# Side-chain swaps in a minibinder for an actinomycete thioesterase domain

The target, a thioesterase domain-containing protein from Actinomycetes (possibly one domain of it): MNATGRWLLREPLPEVPARLFCLPYSGTGASSLRRWPARIGQLEVCPVQLPGREHRIRHEPYQDVQRFADDACEALAPWLDRPYALFGHCMGALLAHALAVRLERSAERPPALLVVSSAVVPHLPPSRRYRAPSPGVTGVYHPSMTDEEFTAELHQVSQALGGGDVLPELVPLALRVLRADVELCYGYQLAAPVPVRCPVTALGWTDDPEVAPAQMDGWRDYGTVRRHDLDGGKLTYLAAPPALLRIIEDDFAEAVSARPAATSS

The starting minibinder, 82 residues long: GKTRKERILEYAKEAIDEMNFQYLIPAITEFIEDDFDEDFVSEYSKELLLRIADTLEIDVSEDMSKEELVEAIKDYMEEINS

Co-folded model of the target and the binder:
């Protein structure tokens, strides 16, 4: 299986003029975006597959965000021949930002837009980014959670994707990668903001119990930011609500028409 | 020419349904890895084995035993390698 088969759910189509690379939410894989359309305007939706899940179940999950960014930058290189954006929700937002920084440093074509959803900026300590679990509160991930608590969250994700509860024999597989992803995020902290040159779209969700919309304001230290708030909770984005898709399409079109500042001759 | 792994993974990627599909892909992957572990897959529930067979479009019956289901899936894997 080549790098494209490892890293992308589907091979990108040659006729679509732009690409949206989507990084997964903790414990999920590329197939979690199955309810998203194949295209958002001119953007082909390209879900990125990480090690430790789905067809990459035997590959070791990342323990280092920088190592992920280096590997993804190289794996995606053949597909950066046209304008593209990065999208991520929660863990995916942290990964998308790290990847954007890496791509701006070394790729011939940097990203046109970074979309971060429901993630507190990574230069704040974990006590400011994450909440300890409490009775009756779902949609919160913390390294101190028990297997039973994590399993309840897995069932909610499965239900949000249109399924029932996770089958008992599949729970150990799902827990392994979910715990690895939670540890990856919790151990990740930047010493200071690391800005990107591309525009940033920062999305808050009104009913997210972990990240309130106002907490997304911190992304202003990371570049030129547009802030949007969407009605919904932690998992609403999985259903591809029209308001979310419209924001992505419009902000990408604006970013491409304005073009990031670069040396001109 | 697609390889056996490429054909099986293509079926798994295309067979998206309403139930637990993102977790079903790992179970199918165990049947296609070069170091296939018969003892590990024999511990799958009958329900999981029926879902694997359905996803791969293998003709099986709910009347089959777990051992028969595992064998049907293995026979399918060998056939697509020939």
């Amino acid at each position: 299986m080549n790098a494209t088969g490892r890293w992308l759910l589907r091979e990108p189509l040659p006729e679509v003029p732009a690409r949206l690379f989507c990084l997964p939410y903790s414990g999920t894989g590329a197939s979690s975006l199955r309810r998203w359309p194949a295209r958002i305007g001119q953007l082909e939706v390209c879900p990125v597959q990480l090690p430790g899940r789905e067809h990459r179940i035997r590959h070791e999950p990342y323990q280092d965000v920088q190592r992920f960014a280096d590997d993804a930058c190289e794996a995606l290189a053949p597909w950066l021949d046209r304008p593209y954006a990065l999208f991520g929700h929660c863990m995916g937002a942290l990964l998308a930002h790290a990847l954007a920084v890496r791509l701006e440093r070394s790729a011939e074509r940097p990203p046109a837009l970074l979309v971060v959803s429901s993630a507190v900026v990574p230069h704040l300590p974990p006590s400011r980014r994450y909440r300890a679990p409490s009775p009756g509160v779902t949609g919160v991930y913390h390294p101190s959670m028990t297997d039973e608590e994590f399993t309840a969250e897995l069932h909610q994700v499965s239900q949000a994707l249109g399924g029932g509860d996770v089958l008992p024999e599949l729970v150990p597989l799902a827990l392994r990668v979910l715990r690895a992803d939670v540890e990856l995020c919790y151990g990740y902290q930047l010493a200071a903001p690391v800005p990107v040159r591309c525009p940033v779209t920062a999305l808050g969700w009104t009913d997210d119990p972990e990240v309130a919309p106002a907490q997304m304001d911190g992304w202003r230290d990371y570049g030129t930011v547009r802030r949007h708030d969407l009605d919904g909770g932690k998992l609403t984005y999985l259903a591809a609500p029209p308001a979310l898709l419209r924001i992505i399409e419009d902000d990408f079109a604006e970013a491409v028409s304005a073009r990031p500042a670069a040396t001109s001759s | 020419g697609k390889t056996r792994k490429e054909r099986i993974l293509e079926y798994a990627k295309e067979a998206i349904d309403e139930m637990n599909f993102q977790y079903l892909i790992p179970a199918i992957t165990e049947f296609i890895e070069d170091d296939f572990d018969e003892d590990f897959v024999s511990e799958y529930s009958k329900e999981l084995l029926l879902r694997i067979a359905d996803t791969l479009e293998i003709d099986v019956s709910e009347d089959m035993s777990k051992e028969e289901l595992v064998e049907a899936i293995k026979d399918y894997m060998e056939e697509i390698n020939s």

One side of the target site runs from L154 to R176, with hydrophobic and charged helical residues flanking a loop at G163 to L167. The site also includes R6, G27, S31, R34 and a polar, largely basic loop from E54 to H59.

All structures and outcomes here are computed, with each modelled complex judged at its interface, and none is measured. Each step alters the baseline, the best design so far. The first baseline is the starting binder, which has no reliable placement on the target.

## 1. F31I

The swap F31I, in binder helix 2, scores below the baseline. An aromatic ring gives way to a smaller, branched side chain, but neither version docks reliably, so contacts cannot explain the drop.

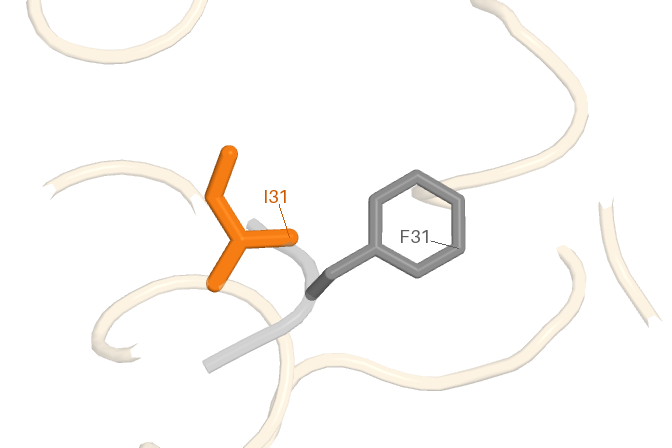
F31I, with the old binder laid onto the new pose and the old side chain gray, the new one orange and no target residue (blue in these close-ups) near enough to draw. Each close-up shows one of several predicted models, with close polar atoms joined by dashes; a bond that most other predictions lack is treated as absent in the text.

## 2. M77F

With M77F in helix 5, the modelled interaction gets weaker. Phenylalanine is bulkier and stiffer than methionine. The binder's position stays uncertain, and neither residue can be assigned a target partner.

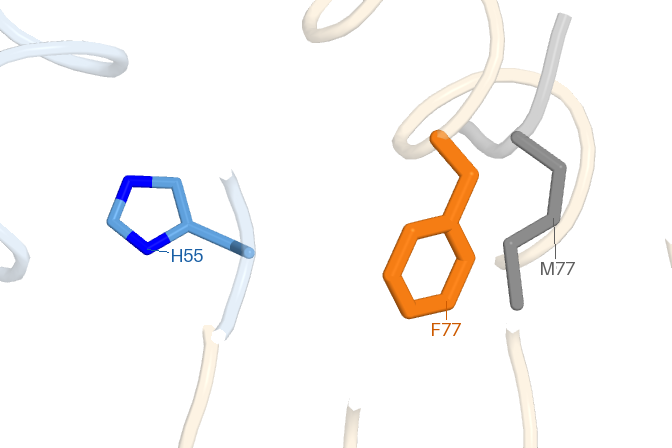
M77F and target H55, with the old binder laid onto the new pose.

## 3. D17Q and Y23R

Combining D17Q, in a loop, with Y23R, in helix 2, is predicted to diminish binding. Removing an acid and adding a base makes the binder less negative. No trustworthy pose emerges, and the two effects cannot be separated.

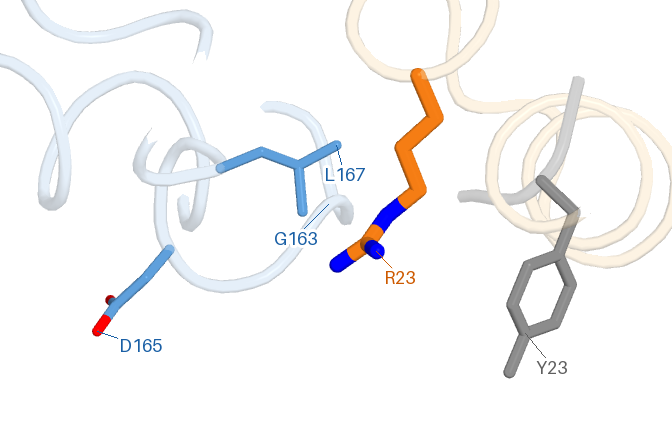
Y23R and target G163, D165 and L167, with the old binder superimposed.

## 4. N20Y and A27V

The helix 2 pair N20Y and A27V is inferior by the score. Both enlarge the side chain, and valine favors helices less than alanine does. The docking remains unresolved, and so does the cause.

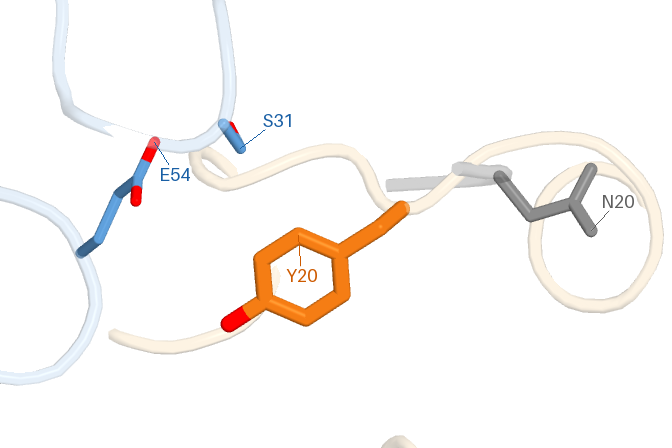
N20Y and target S31 and E54, with the old binder superimposed.

## 5. Y23L

The Y23L variant is predicted to bind more weakly. Leucine keeps this helix 2 position hydrophobic but gives up the ring and hydroxyl. There are no dependable contacts to compare.

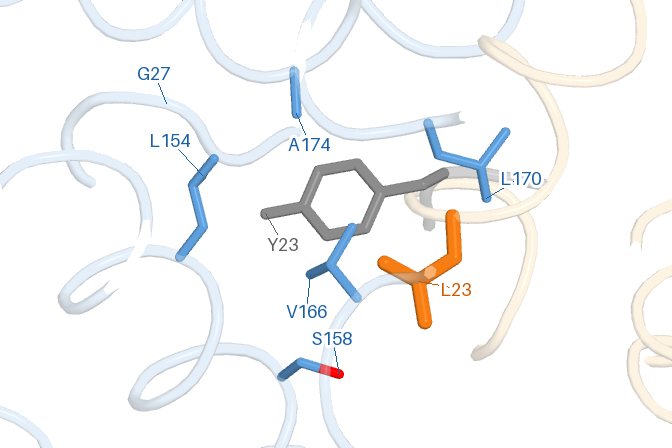
Y23L with target G27, L154, S158, V166, L170 and A174.

## 6. P26V and E30H

Together, P26V and E30H score below the baseline. Helix 2 loses a proline, which constrains the backbone, and a negative charge. Either could matter, but the binder finds no settled position that would show how.

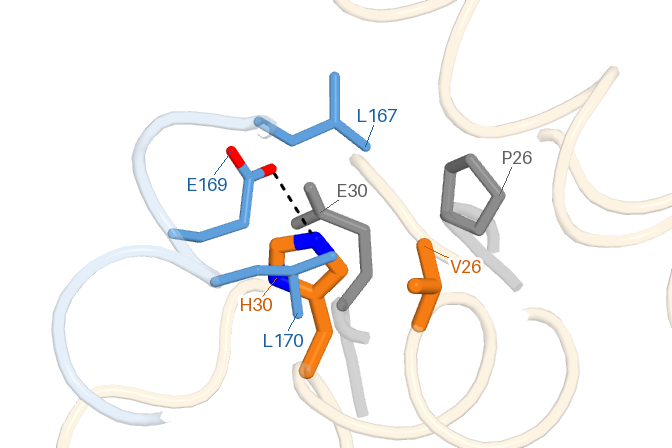
P26V and E30H with target L167, E169 and L170, the old binder superimposed.

## 7. Y23M

Y23M makes the modelled interaction weaker. Methionine offers a flexible hydrophobic chain in place of the flat ring, and, as with leucine, the placement stays uncertain.

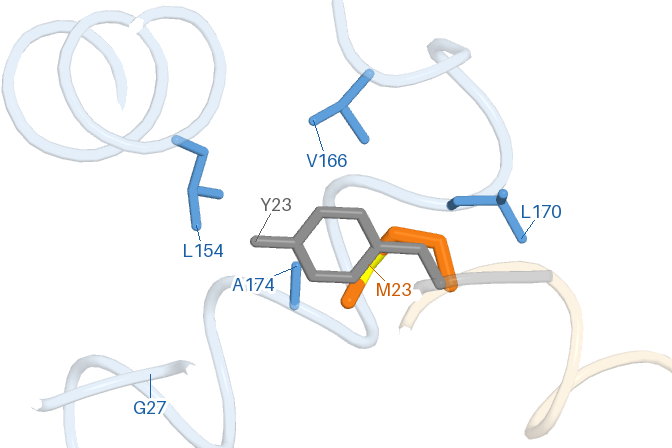
Y23M with target G27, L154, V166, L170 and A174.

## 8. L24Q

L24Q is predicted to diminish binding. A polar amide replaces a hydrophobic side chain in helix 2. That might disturb packing within the binder or against the target, but neither model is firm enough to tell.

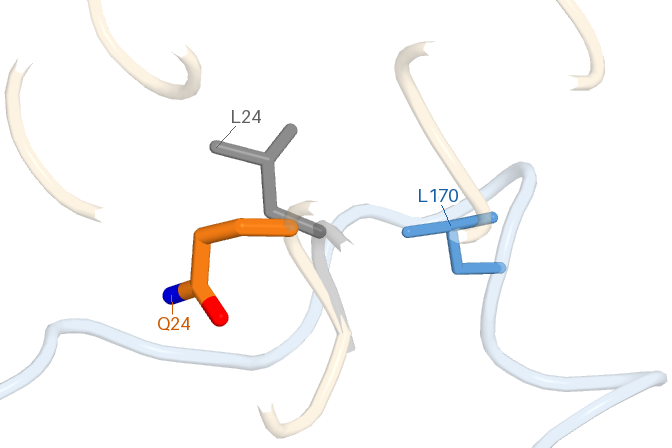
L24Q with target L170.

## 9. Y23H and S45L

A design carrying Y23H in helix 2 and S45L in a loop is inferior by the score. Histidine keeps a ring, though a smaller, more polar one, while leucine adds hydrophobic bulk. Without credible docking, neither swap can be singled out.

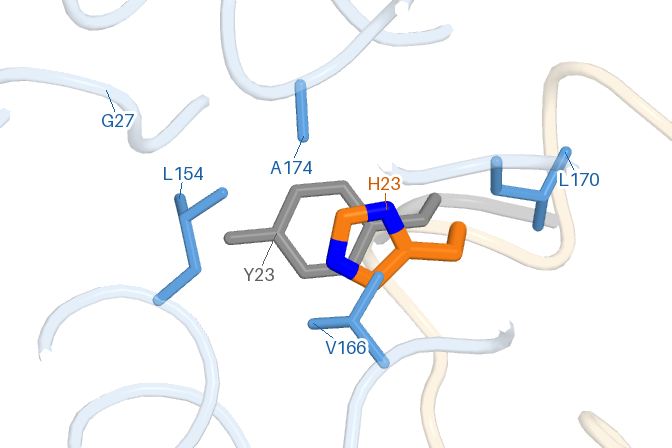
Y23H with target G27, L154, V166, L170 and A174.

## 10. M19V and N20E

With M19V and N20E, the binder is expected to bind more weakly. These helix 2 swaps shorten a hydrophobic side chain and replace an amide with an acid that cannot donate hydrogen bonds. The complex is too poorly defined to show which matters.

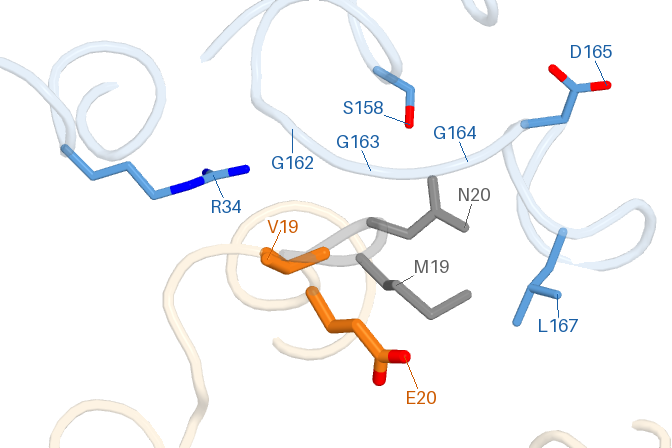
M19V and N20E with target R34, S158, G162 to D165 and L167.

## 11. D35E

The loop swap D35E scores below the baseline. It keeps the charge and adds one methylene group. No reliable interface appears to account for the loss.

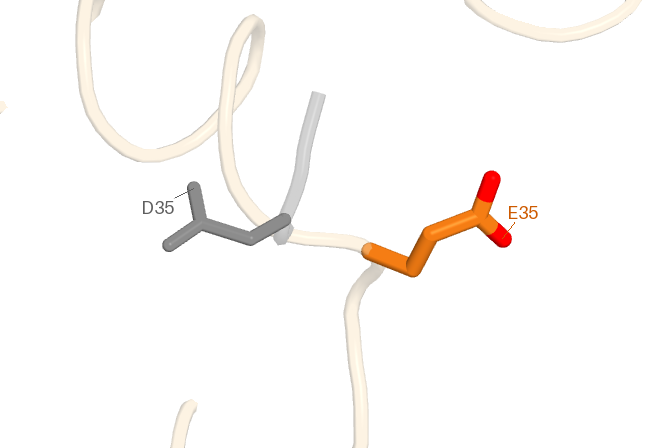
D35E, with the old binder superimposed and no target residue in range.

## 12. D17E

Under D17E, the modelled interaction gets weaker. Aspartate's short side chain often stabilizes turns, so lengthening it could unsettle this loop. That would also fit the glutamine in step 3, but it is conjecture while the pose is undetermined.

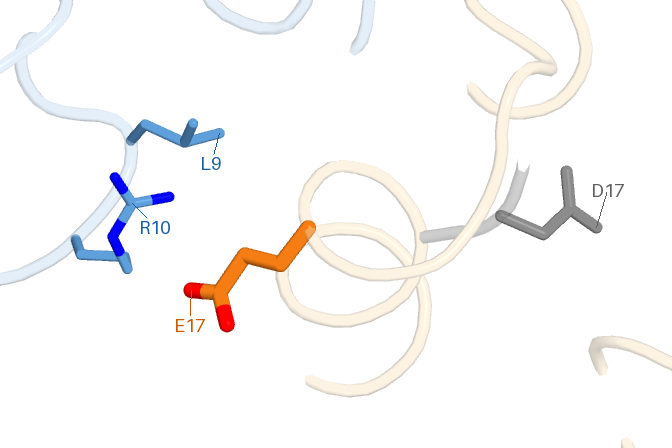
D17E and target L9 and R10, with the old binder superimposed.

## 13. A15G

A15G is predicted to boost binding greatly, and it becomes the baseline. With alanine in this loop ahead of helix 2, the binder has no dependable placement. With glycine it settles onto the target, and G15 just grazes target S31.

So light a contact hardly explains so large a gain. Glycine has no side chain and can adopt backbone angles that are unfavorable for alanine, so it may let the loop bend or the neighboring residues approach more closely.

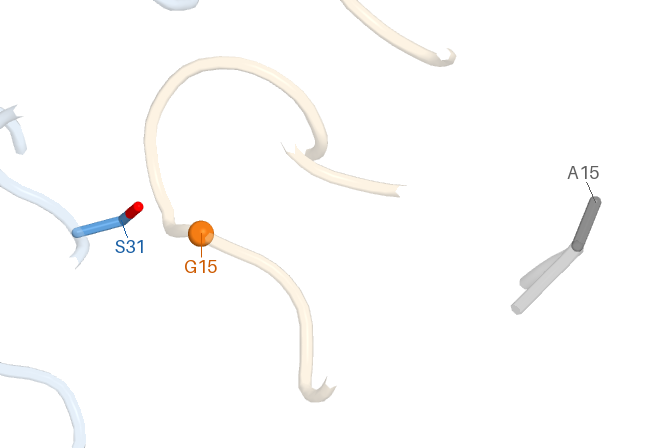
A15G and target S31, with the old binder superimposed.

## 14. I52L and M77F

Adding I52L in helix 4 and M77F in helix 5 scores far below the new baseline. Neither I52 nor M77 holds a consistent contact with the target, yet after the swaps the binder can no longer be placed reliably. Altered packing inside the binder is a plausible cause, though the loss cannot be assigned to either swap.

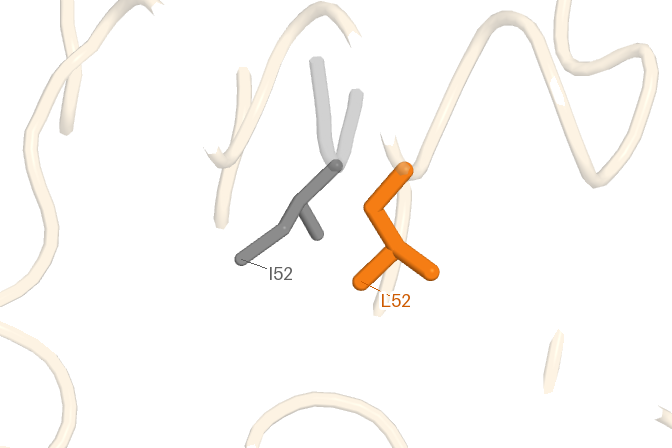
I52L, with no target residue in range.

## 15. E47D and R51N

The helix 4 swaps E47D and R51N make the modelled interaction much weaker. In the baseline, binder R51 forms a salt bridge with target E169, while binder E47 only brushes that residue. Afterwards the defined pose is gone.

Asparagine lacks both the reach and the charge of arginine, so losing the bridge is a likely contributor. Aspartate and asparagine also suit helices less well than the residues they replace, and E47D may share in the effect.

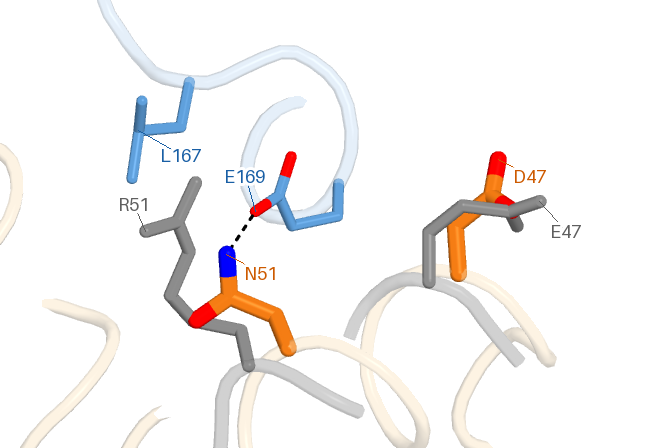
R51N and E47D with target L167 and E169.

## 16. F31I

F31I, now made alongside G15, is far superior by the score and joins the baseline. Neither F31 nor I31 keeps a regular contact with the target, but the binder moves to a different position.

Binder R4 now lies against target E169 and hydrogen-bonds to its backbone, and binder R7 also rests against E169. In exchange, the binder's D17 backbone loses a hydrogen bond to target R34, its Q22 loses one to target S31, and its M19 leaves target V157.

The smaller side chain may repack the binder in a way that brings helix 1 to E169. The same swap lowers the score in step 1, so its benefit appears to depend on the glycine at position 15.

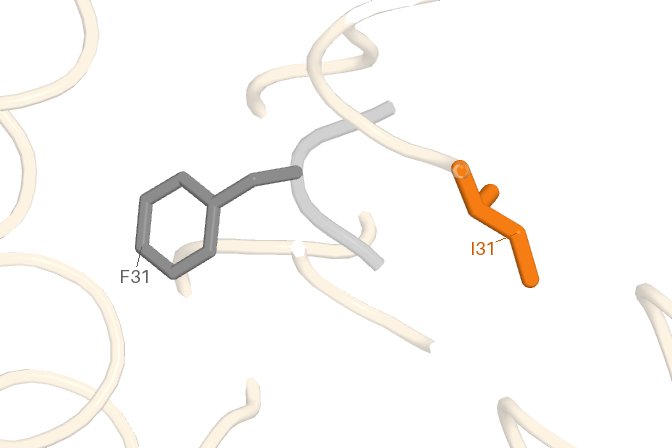
F31I, with the old binder superimposed and no target residue in range.

## 17. Y44L and M77F

With Y44L in a loop and M77F in helix 5, the design is predicted to bind more tightly, and both swaps are kept. Neither position makes a lasting target contact before or after, so the contacts leave the gain unexplained.

One position loses an aromatic ring as the other gains one, which may adjust the binder's own packing. M77F also appears in the lower-scoring designs of steps 2 and 14, and Y44L is never tested alone, so the credit belongs to the pair in this background.

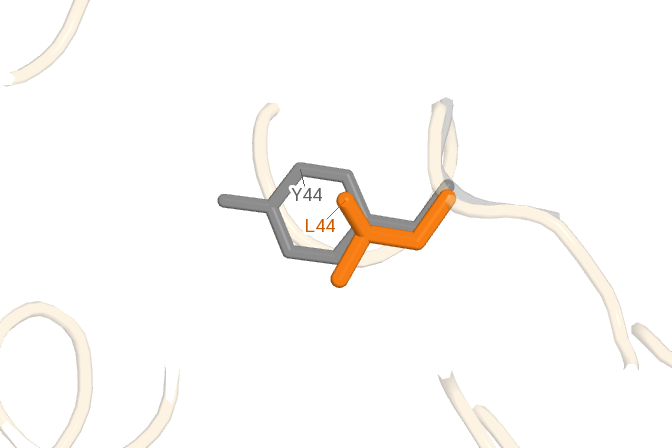
Y44L, with no target residue in range.

## The resulting design

The best design carries A15G, F31I, Y44L and M77F: GKTRKERILEYAKEGIDEMNFQYLIPAITEIIEDDFDEDFVSELSKELLLRIADTLEIDVSEDMSKEELVEAIKDYFEEINS

It scores far above the starting binder, and its interface is predicted with confidence.

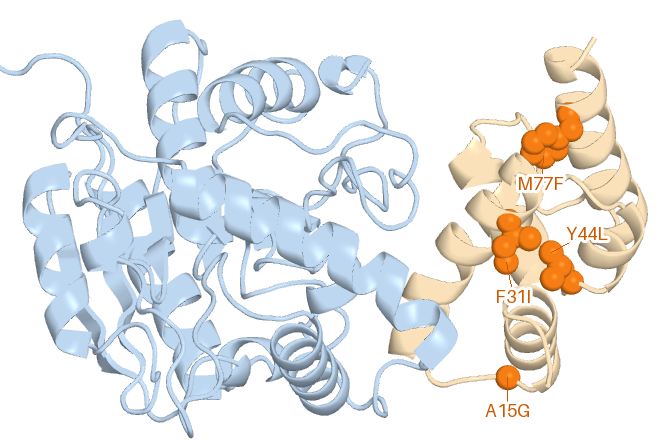
The final complex, with the target pale blue, the binder pale orange and the side chains that differ from the start as orange spheres.

## What this target wants from a binder

The predictions favor hydrophobic side chains against the target's nonpolar patch. Binder Y23 covers target V166, L170 and A174, and M19 meets S158 and L161. Binder I8, Y11 and I16 gather around target L167 and L170, while P26 fits against I57 and L173. Beside them, the amide-bearing binder N20 hydrogen-bonds to the backbone of target D165 and L167, and binder D17 to that of G164.

Around this patch, the models favor complementary charges and hydrogen bonds. Target E169 receives a salt bridge from binder R7 and hydrogen bonds from R4 and Y11. Binder acids E30, E33 and D54 pair with target R176, R58 and R6, respectively. Target R58 also hydrogen-bonds to binder Y76 and to the backbone of T55 and L56, while binder E57 bonds to target H59.

The predictions argue against leaving E169 without a basic partner, and they offer no support for replacing D17, M19, N20 or Y23, although those swaps are tested only before a reliable pose exists. The retained swaps all lie outside the final contact set: glycine at 15, isoleucine at 31, and leucine at 44 with phenylalanine at 77. They probably help by shaping how the binder presents its interface, so a swap that scores poorly in one background can be worth testing again in another.